Redesigning a nanobody against a DUF7660 domain protein, one variant at a time

The target is a DUF7660 domain-containing protein from Nonomuraea, and the binder is a nanobody.

Target sequence: MNLYQQADQVVTRQDLARLIAAMAEAAESPESSNWENITLPQFLEALAAWTDGMDGYFRNQGMAEPEQPSWWLIAQMLTAATIYE

Starting nanobody sequence: QVQLQESGGGLVQPGGSLTLSCAASGYPIELLTTGWFRQAPGKENEGVAAIYGKAGVTTYADSVKGRFTISRDNAKDTVYLRMNSLKPEDTAIYYCASKLYVSVPPPGFDYWGQGTQVTVSS

Co-folded model of the target and the binder:
């Protein structure tokens, strides 16, 4: 299961913790990672930017952003930060 | 391949109610993000409501908040749009659409139904 499939299946805090652990393992693999943001500063900058601008992401899907935080939304933030520029 | 089939459209008076159904096949609805879109004559496609991922997180367009409710029955592989307090401006063809991976580009929904007409008129 890829990280993006796993993120969409996050429901509980424990699901989120498992996703983050899988992301940590993926970050160690030099040949299989499709991440664009591979240093800690790059990742945190992307995370901040996506989180701040997520309304634009949902609008590009044709939809409004979620009104309430959720473990699912945090999973989306984290996995988007791997590739967001 | 995901296939989607809408039903439940029709003619209704202002203030009335309708419930649209979107039956999915080829993939469990529980694992899809599903949304309702509408297109009125001469207007662009507008996202109305969505239900995201296994968690079932919902979103609504401002124009329908408090009047429309999206819901999902995983046992029947069906998503519903319950529409109350209908107005003439809700007249449109309503489309069900789905997406496998929300956070993965490109944006937009991947699978679309054929549409069902909703007409609100006295």
């Amino acid at each position: 299961m890829n990280l993006y499939q796993q993120a969409d299946q996050v429901v509980t805090r424990q699901d989120l913790a498992r996703l983050i652990a899988a992301m940590a393992e993926a970050a160690e693999s030099p040949e299989s990672s499709n991440w664009e943001n591979i240093t800690l500063p790059q990742f945190l900058e992307a995370l901040a930017a996506w989180t701040d601008g997520m309304d634009g992401y949902f609008r590009n899907q044709g939809m409004a952003e979620p009104e309430q935080p959720s473990w699912w939304l945090i999973a989306q933030m984290l996995t988007a930060a791997t590739i967001y520029e | 391949q995901v296939q989607l089939q809408e039903s439940g459209g029709g003619l209704v008076q202002p203030g009335g109610s309708l419930t649209l159904s979107c039956a999915a096949s080829g993939y469990p609805i529980e694992l899809l993000t599903t949304g309702w879109f509408r297109q009125a004559p001469g207007k662009e496609n507008e996202g109305v409501a969505a239900i995201y991922g296994k968690a079932g997180v919902t979103t609504y367009a401002d124009s329908v908040k408090g009047r429309f409710t999206i819901s999902r029955d995983n046992a029947k592989d069906t998503v519903y749009l319950r529409m109350n307090s209908l107005k003439p401006e809700d007249t449109a063809i309503y489309y069900c659409a789905s997406k496998l991976y929300v956070s993965v580009p490109p944006p937009g929904f991947d699978y679309w139904g054929q549409g069902t007409q909703v007409t609100v008129s006295s």

Nothing here has been tested at the bench: the structures, and every effect on binding, are a model's predictions. Residues are numbered sequentially along each chain.

The first variant carries Tyr52Arg/Val102Tyr. Within the binder, this pair of changes is predicted to decrease its affinity for the target by a large margin, so the parent stays as it was. In the parent, Tyr52, in CDR2, lies against Phe58 and Trp72 of the target. Val102, in CDR3, also rests on Trp72, and its backbone hydrogen-bonds to target residues Tyr57 and Gln61. The model finds no placement it trusts for the variant, so there are no new contacts to read. A likely factor is that a charged arginine is a poor substitute for an aromatic ring facing two other aromatic rings, but the two changes are not separated.

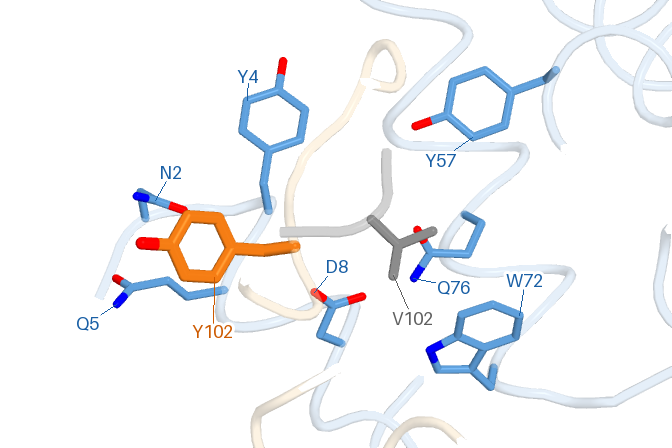
Close-up of Val102Tyr, laid onto the parent's pose, near target residues Tyr4, Asp8, Tyr57 and Trp72; the old side chain is gray, the new one orange and the target blue. The close-ups each come from a single predicted structure, whose polar contacts are dashed; some don't hold up in repeat predictions, and the text doesn't count them.

Next comes Ala50Val/Gly53Ala, both in CDR2. Versus the parent, this variant is predicted to bind far worse, and it is set aside. Ala50 sits on the target's Met63, while Gly53 only grazes Asp8 and Trp72. Again the model offers no trustworthy placement. Both changes add a little bulk, and one inference is that this part of the loop lies too close to the target to take it. Which of the two matters more, we can't say.

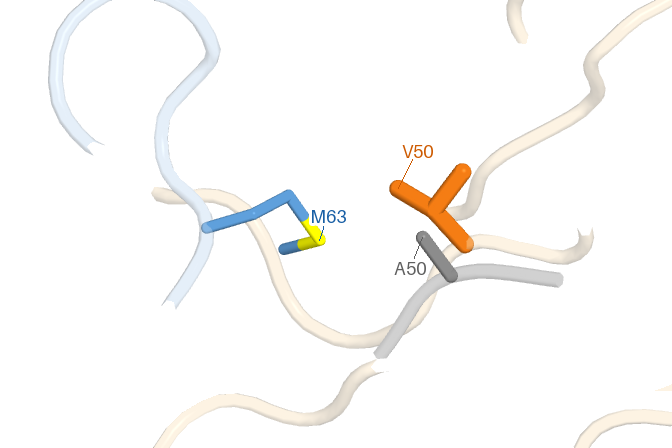
Close-up of Ala50Val beside the target's Met63.

Now Thr59Ile/Phe109Gln, one change in CDR2 and one in CDR3. The verdict is a large predicted reduction in binding, and the parent is kept. Thr59 rests on Ala64, Glu65 and Pro66 in a loop of the target, and Phe109 covers Met63. With no reliable pose for the variant, the reason has to be inferred: glutamine is polar, and probably covers a greasy methionine less well than phenylalanine does. The part played by isoleucine stays open.

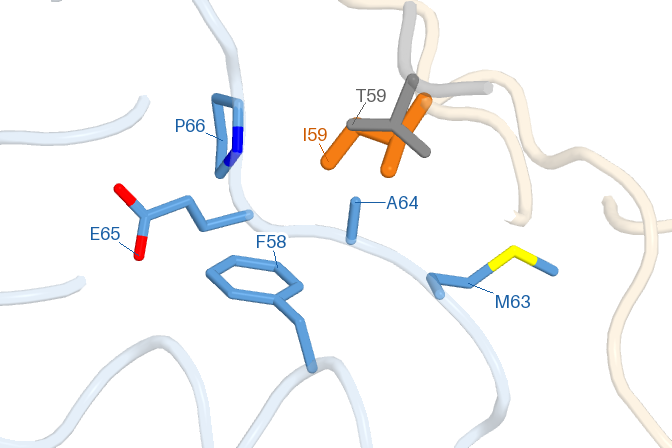
Close-up of Thr59Ile near target residues Met63, Ala64, Glu65 and Pro66.

The next variant has three changes, Ala55Tyr/Val57Pro/Tyr101Phe. With them, the predicted affinity of the binder for the target falls steeply, and the parent stands. Ala55 lies on Val11 and Trp72 of the target, Val57 on Pro66 and Trp72, and Tyr101, in CDR3, on Tyr4 and Gln5. No dependable pose emerges. Tyr101Phe removes only a hydroxyl, whereas Ala55Tyr puts a large ring where a methyl group was, so crowding at position 55 is a reasonable suspicion. It is no more than that with three changes made together.

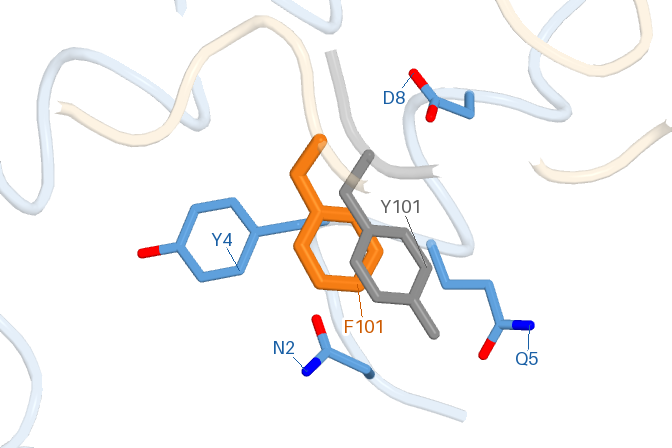
Close-up of Tyr101Phe near target residues Asn2, Tyr4, Gln5 and Asp8.

Then Leu31Ser/Val102Ser, in CDR1 and CDR3. Within the binder, this pair is predicted to increase its affinity for the target, and the variant becomes the new parent. Leu31 had been resting on the target's Gln9, and Ser31 now makes only slight contact there. Val102 gives up its backbone bonds to Tyr57 and Gln61 and its contact with Trp72, and Ser102 instead hydrogen-bonds to Asp8. Elsewhere, the binder's Lys99 loses its contact with Gln61. So contacts are lost overall, yet the prediction improves. Perhaps a small polar side chain simply suits the acidic Asp8 better than valine does. The gain belongs to the pair.

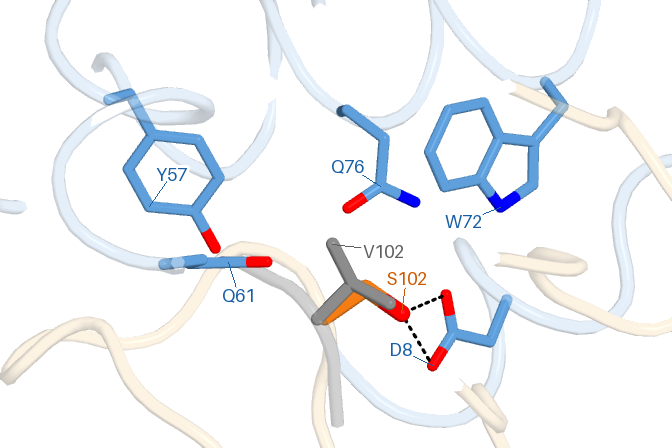
Close-up of Val102Ser near target residues Asp8, Tyr57, Gln61 and Trp72.

On that new parent we have Tyr52Met/Ser103Leu/Pro105Leu. Versus the parent, this variant is predicted to bind about equally well, so it is not carried forward. Met52 keeps the contacts with Phe58 and Trp72 and adds Met63 and Pro66. Ser103, which had only brushed Tyr4, becomes a leucine with no lasting contact. Pro105 had been lying on Ile83, and Leu105 merely touches Tyr57. The binder's Phe37 also shifts from Met63 to Gly62. A plausible reading is that methionine, being hydrophobic, holds the greasy patch well enough here to offset what CDR3 loses.

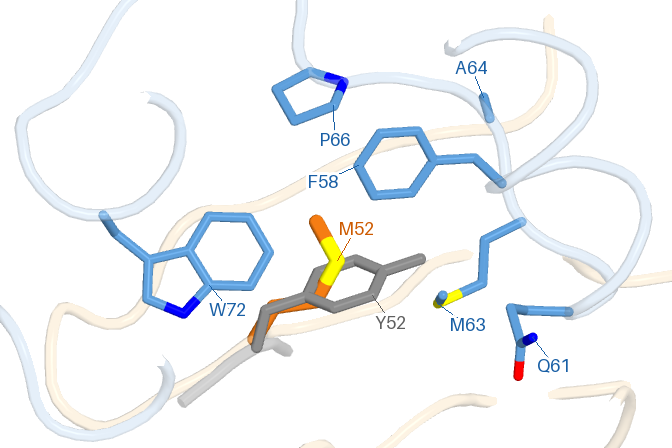
Close-up of Tyr52Met near target residues Phe58, Met63, Pro66 and Trp72.

Next, Tyr101His/Pro107Asp, both in CDR3. The verdict is essentially unchanged predicted binding, and the parent remains. His101 keeps the contact with Gln5 but loses the one with Tyr4. Pro107 had rested on Tyr57, and Asp107 has only a light touch on Gln61. Pro105 comes away from Ile83, while the binder's Tyr60 gains a backbone-to-backbone hydrogen bond with Ala64. Small losses and one gain may roughly cancel, though the contacts alone don't prove it.

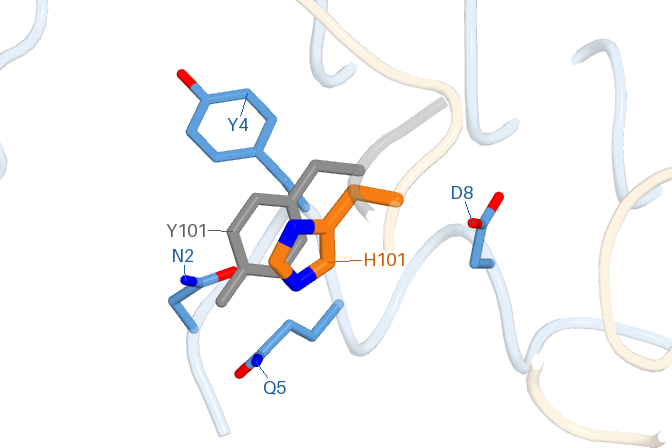
Close-up of Tyr101His near target residues Asn2, Tyr4, Gln5 and Asp8.

The following variant is Gly35Tyr/Lys54Trp. With these changes, the predicted affinity drops a long way, and the parent stays. Gly35, in CDR1, barely meets Met63. Lys54, in CDR2, forms a backbone-to-backbone hydrogen bond with Asp8 and lies along Gln9 and Val11. The model settles on no convincing pose for the variant. Both changes bring in large aromatic rings, and the likeliest inference is that there isn't room for at least one of them.

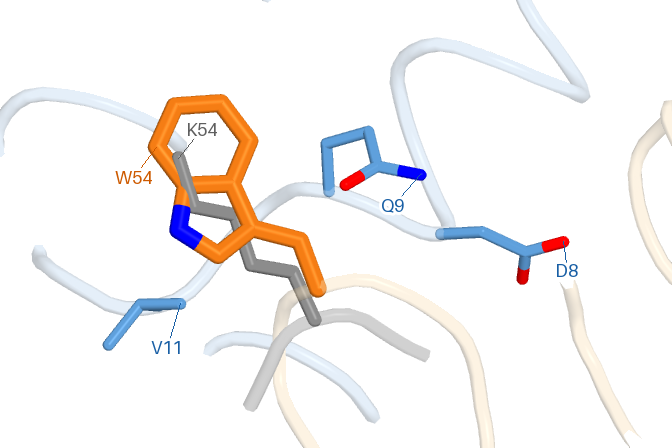
Close-up of Lys54Trp near target residues Asp8, Gln9 and Val11.

Now Thr33Asn/Lys54Ala/Tyr101Ser. Within the binder, these three changes are together predicted to increase its affinity for the target, and this variant becomes the parent. Thr33, in CDR1, had no lasting contact, while Asn33 hydrogen-bonds to Asp8. Ala54 keeps the backbone bond to Asp8 and the contact with Gln9, and gives up only Val11. Tyr101 leaves Tyr4 and Gln5, and Ser101 instead touches Asp8 and hydrogen-bonds to it. Thr59 loses its contact with Pro66. It seems reasonable that two small polar side chains suit the acidic Asp8, but no single change can claim the credit.

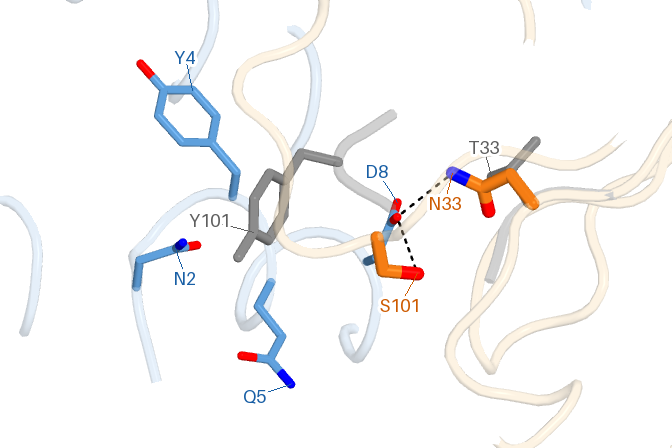
Close-up of Tyr101Ser and Thr33Asn near target residues Asn2, Tyr4, Gln5 and Asp8.

A single change follows, Gly108Glu, in CDR3. Versus the parent, it is predicted to bind about equally well, and it is not carried forward. Gly108 had only a light touch on Asn60 and Gln61, and Glu108 has no lasting contact at all. Ser101 also loses its hydrogen bond to Asp8. There was little contact at position 108 to lose, which may be why the change is tolerated. The contacts don't explain why losing the Ser101 bond appears to cost nothing.

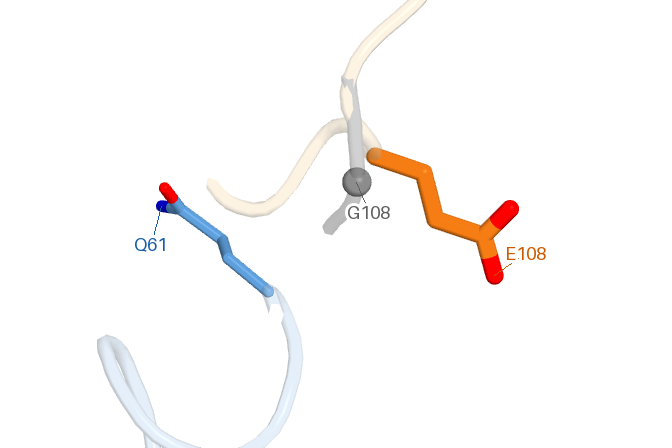
Close-up of Gly108Glu near the target's Gln61.

Another single change: Val57Tyr. The verdict is a large predicted reduction in binding, and the parent is kept. Val57 is a compact hydrophobic residue lying against Pro66 and Trp72. With tyrosine there, the model no longer finds a pose it can stand behind. Because nothing else is altered, the loss can be put down to this change, and the probable cause is size: tyrosine is much larger than valine.

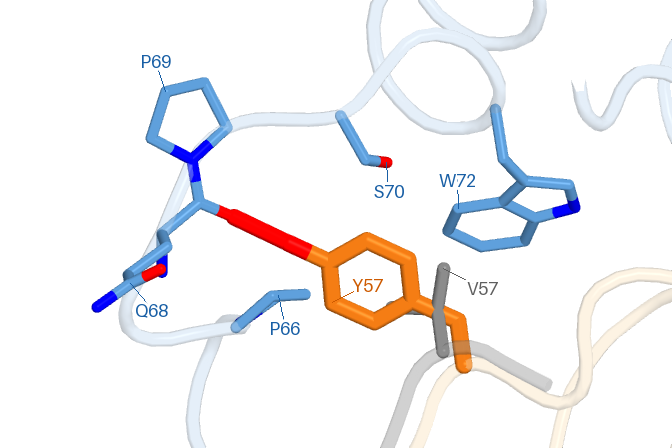
Close-up of Val57Tyr near target residues Pro66, Ser70 and Trp72.

Then Tyr52Phe/Val57Tyr/Pro107Ser. With this trio, the predicted affinity again falls far below the parent's, and the parent stays. In this parent Tyr52 hydrogen-bonds to Gln61 as well as lying on Phe58 and Trp72. Val57 is still on Pro66 and Trp72, and Pro107 sits on Asn60. The pose is once more unreliable. Val57Tyr alone has already given a large loss, so it is enough to account for this one, and the other two changes can't be judged from it.

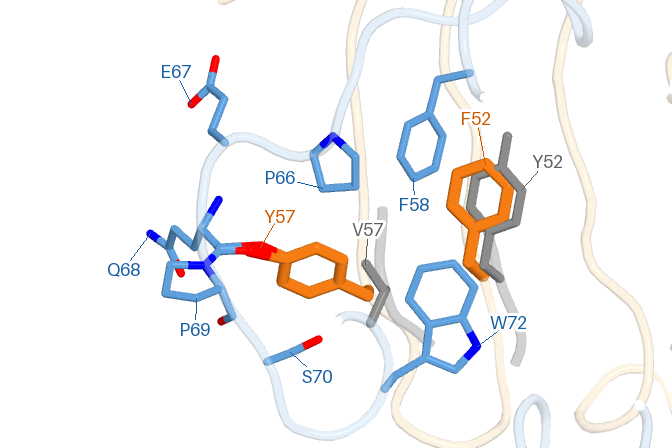
Close-up of Val57Tyr and Tyr52Phe near target residues Phe58, Pro66, Ser70 and Trp72.

Next, Pro106Ile, alone, in CDR3. Within the binder, this change is predicted to increase its affinity for the target, and the variant becomes the new parent. The direct contacts are slight on both sides: Pro106 just reaches Gln61, and Ile106 just reaches Tyr57. The differences are at other binder residues. Thr59 regains Pro66, Ser101 now also lies on Gln5, and Val104 rests on Ile83. The gain does belong to this change, since it stands alone, but its own contacts don't explain it.

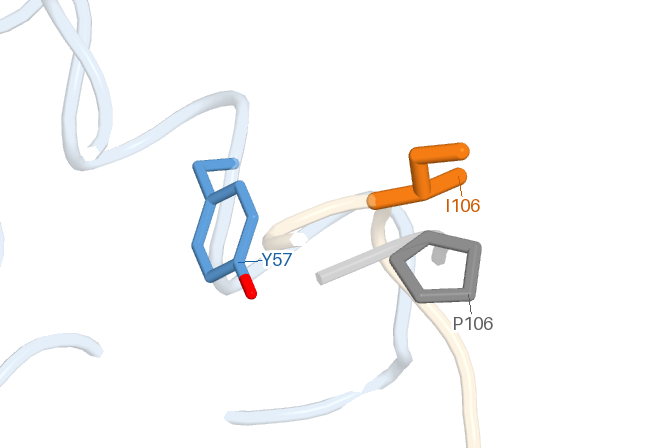
Close-up of Pro106Ile near the target's Tyr57.

Now Tyr52Met returns, this time by itself. Versus the parent, it is predicted to bind far worse, and it goes no further. Met52 still covers Phe58 and Trp72. What disappears is the hydrogen bond to Gln61, which methionine cannot make, and that is the simplest inference for the loss. When methionine came in earlier, at no clear cost, the parent of that time had no such bond. Neighbours move too: Thr59 exchanges Pro66 for Met63 and gains a side-chain hydrogen bond to the backbone of Glu65, while Ser101 loses its contact and backbone bond with Gln5.

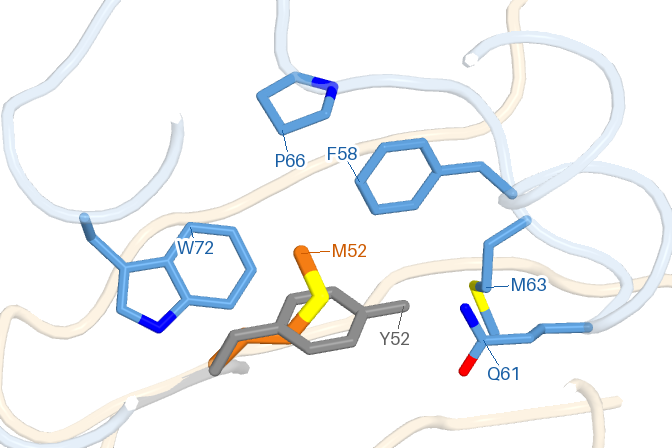
Close-up of Tyr52Met near target residues Phe58, Gln61, Met63 and Trp72.

The next variant carries Gly53Asp/Ser101Gln/Pro105His. The verdict is a large predicted reduction in binding, and the parent stays. Asp53 touches Asp8 and Trp72 and hydrogen-bonds to Trp72, but it sets one negative charge close to another. Gln101 keeps none of serine's contacts with Gln5 and Asp8. His105 holds on to Tyr4 and Ala80, as proline did. Asn33 loses its bond to Asp8, Ser102 its backbone bond to Asn2, and Val104 its contact with Tyr4. New contacts from Ala55, Thr59 and Lys65 don't make up for this. Repulsion at Asp8 probably contributes, though the trio hides how much.

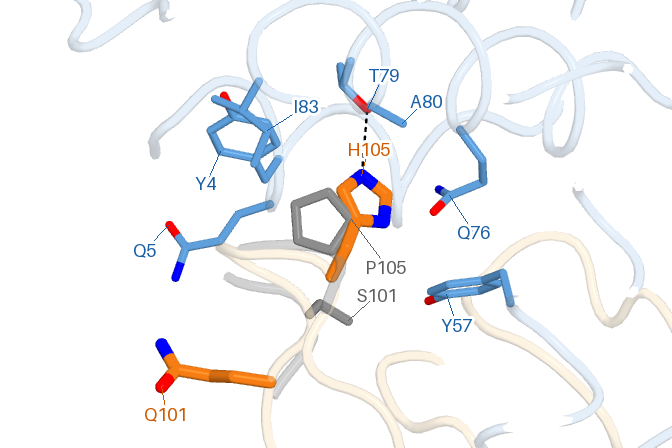
Close-up of Pro105His and Ser101Gln near target residues Tyr4, Gln5, Ala80 and Ile83.

Then Asn33Thr/Ile106Ala. With these changes, the predicted affinity falls, clearly but not drastically, and the parent is kept. Thr33 has no lasting contact, so the hydrogen bond from Asn33 to Asp8 is gone. Ala106 makes only faint contact with Tyr57 and Gln61. Ser101 loses its contact and backbone bond with Gln5, and Ser102 its backbone bond to Asn2, while Thr59 gains Glu65. Losing a polar partner for Asp8 is a fair inference, but the smaller side chain at 106 may matter as well.

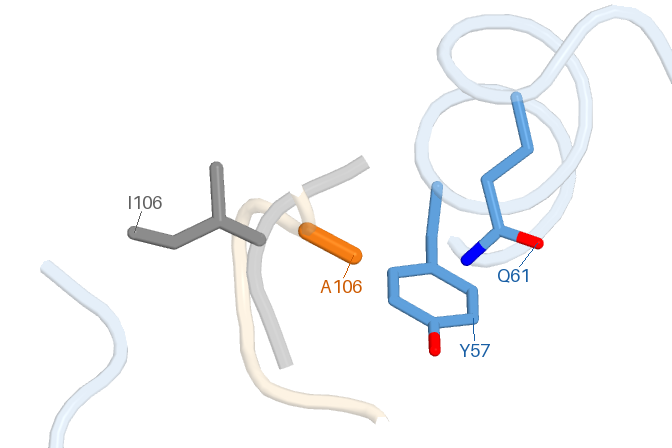
Close-up of Ile106Ala near target residues Tyr57 and Gln61.

And Ser101Asp, on its own. Within the binder, this change is predicted to leave its affinity for the target about the same, so the parent is unchanged. Asp101 still touches Gln5 and Asp8, but the hydrogen bonds serine made to both are gone, and like charges now sit close together. Val104 also loses Tyr4 and Ile83. On charge alone we would expect a penalty, and the contacts don't explain why none is predicted.

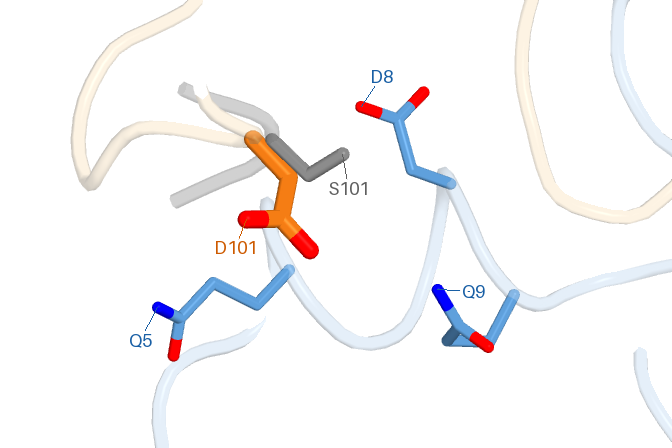
Close-up of Ser101Asp near target residues Gln5, Asp8 and Gln9.

The overall best is therefore the Pro106Ile variant, which also carries Leu31Ser, Thr33Asn, Lys54Ala, Tyr101Ser and Val102Ser. It is predicted to bind far better than the starting nanobody.

Final nanobody sequence: QVQLQESGGGLVQPGGSLTLSCAASGYPIESLNTGWFRQAPGKENEGVAAIYGAAGVTTYADSVKGRFTISRDNAKDTVYLRMNSLKPEDTAIYYCASKLSSSVPIPGFDYWGQGTQVTVSS

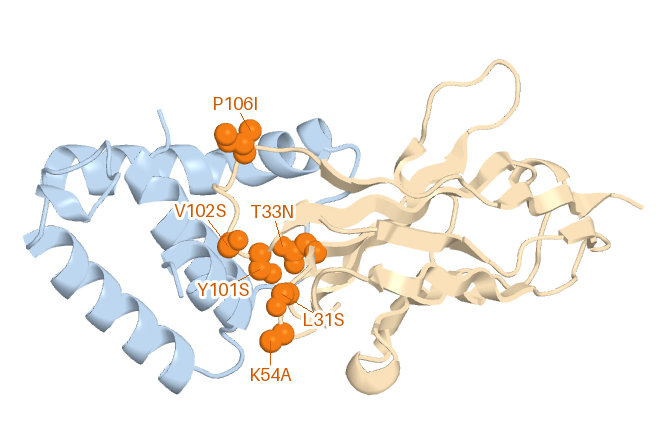
The whole final complex, target in pale blue and binder in pale orange, with the side chains that differ from the start as orange spheres.

So what does this target want from a binder? The predictions favor a snug hydrophobic fit on one side and small polar groups on the other. On the hydrophobic side, position 52 does best with a tyrosine, whose ring covers Phe58 and Trp72 and which also hydrogen-bonds to Gln61. Methionine covers the same patch but, tested alone, costs a great deal once that bond is in place. Position 57 needs something compact and hydrophobic against Pro66 and Trp72, and tyrosine there is the clearest thing to avoid. Small residues at 50 and 55, threonine at 59 and phenylalanine at 109 all serve the final interface, but their replacements failed only in combinations, so those preferences are tentative.

Around Asp8, the predictions favor asparagine at 33 and serine at 101, and a backbone hydrogen bond from position 54, where alanine is enough. Serine at 102 arrives with an improvement too, and in the final design its backbone bonds to Asn2. These gains came in groups, so they are shared. Extra negative charge near Asp8 is a risk at position 53, where it came with a large loss among other changes, yet aspartate at 101 looks neutral, so this is no firm rule.

In the rest of CDR3, isoleucine beats proline at 106 for reasons the contacts leave open, and 108 tolerates glutamate. Val104 and Pro105 cover Tyr4, with Ile83 and Ala80 beside it, and Pro107 rests on Tyr57 and Asn60. Lys65 pairs its positive charge with Glu67, which makes chemical sense, though no variant tests it. For a next design, the predictions favor keeping Tyr52 and Val57, keeping side chains near Asp8 small and polar, and being wary of bulk in CDR2.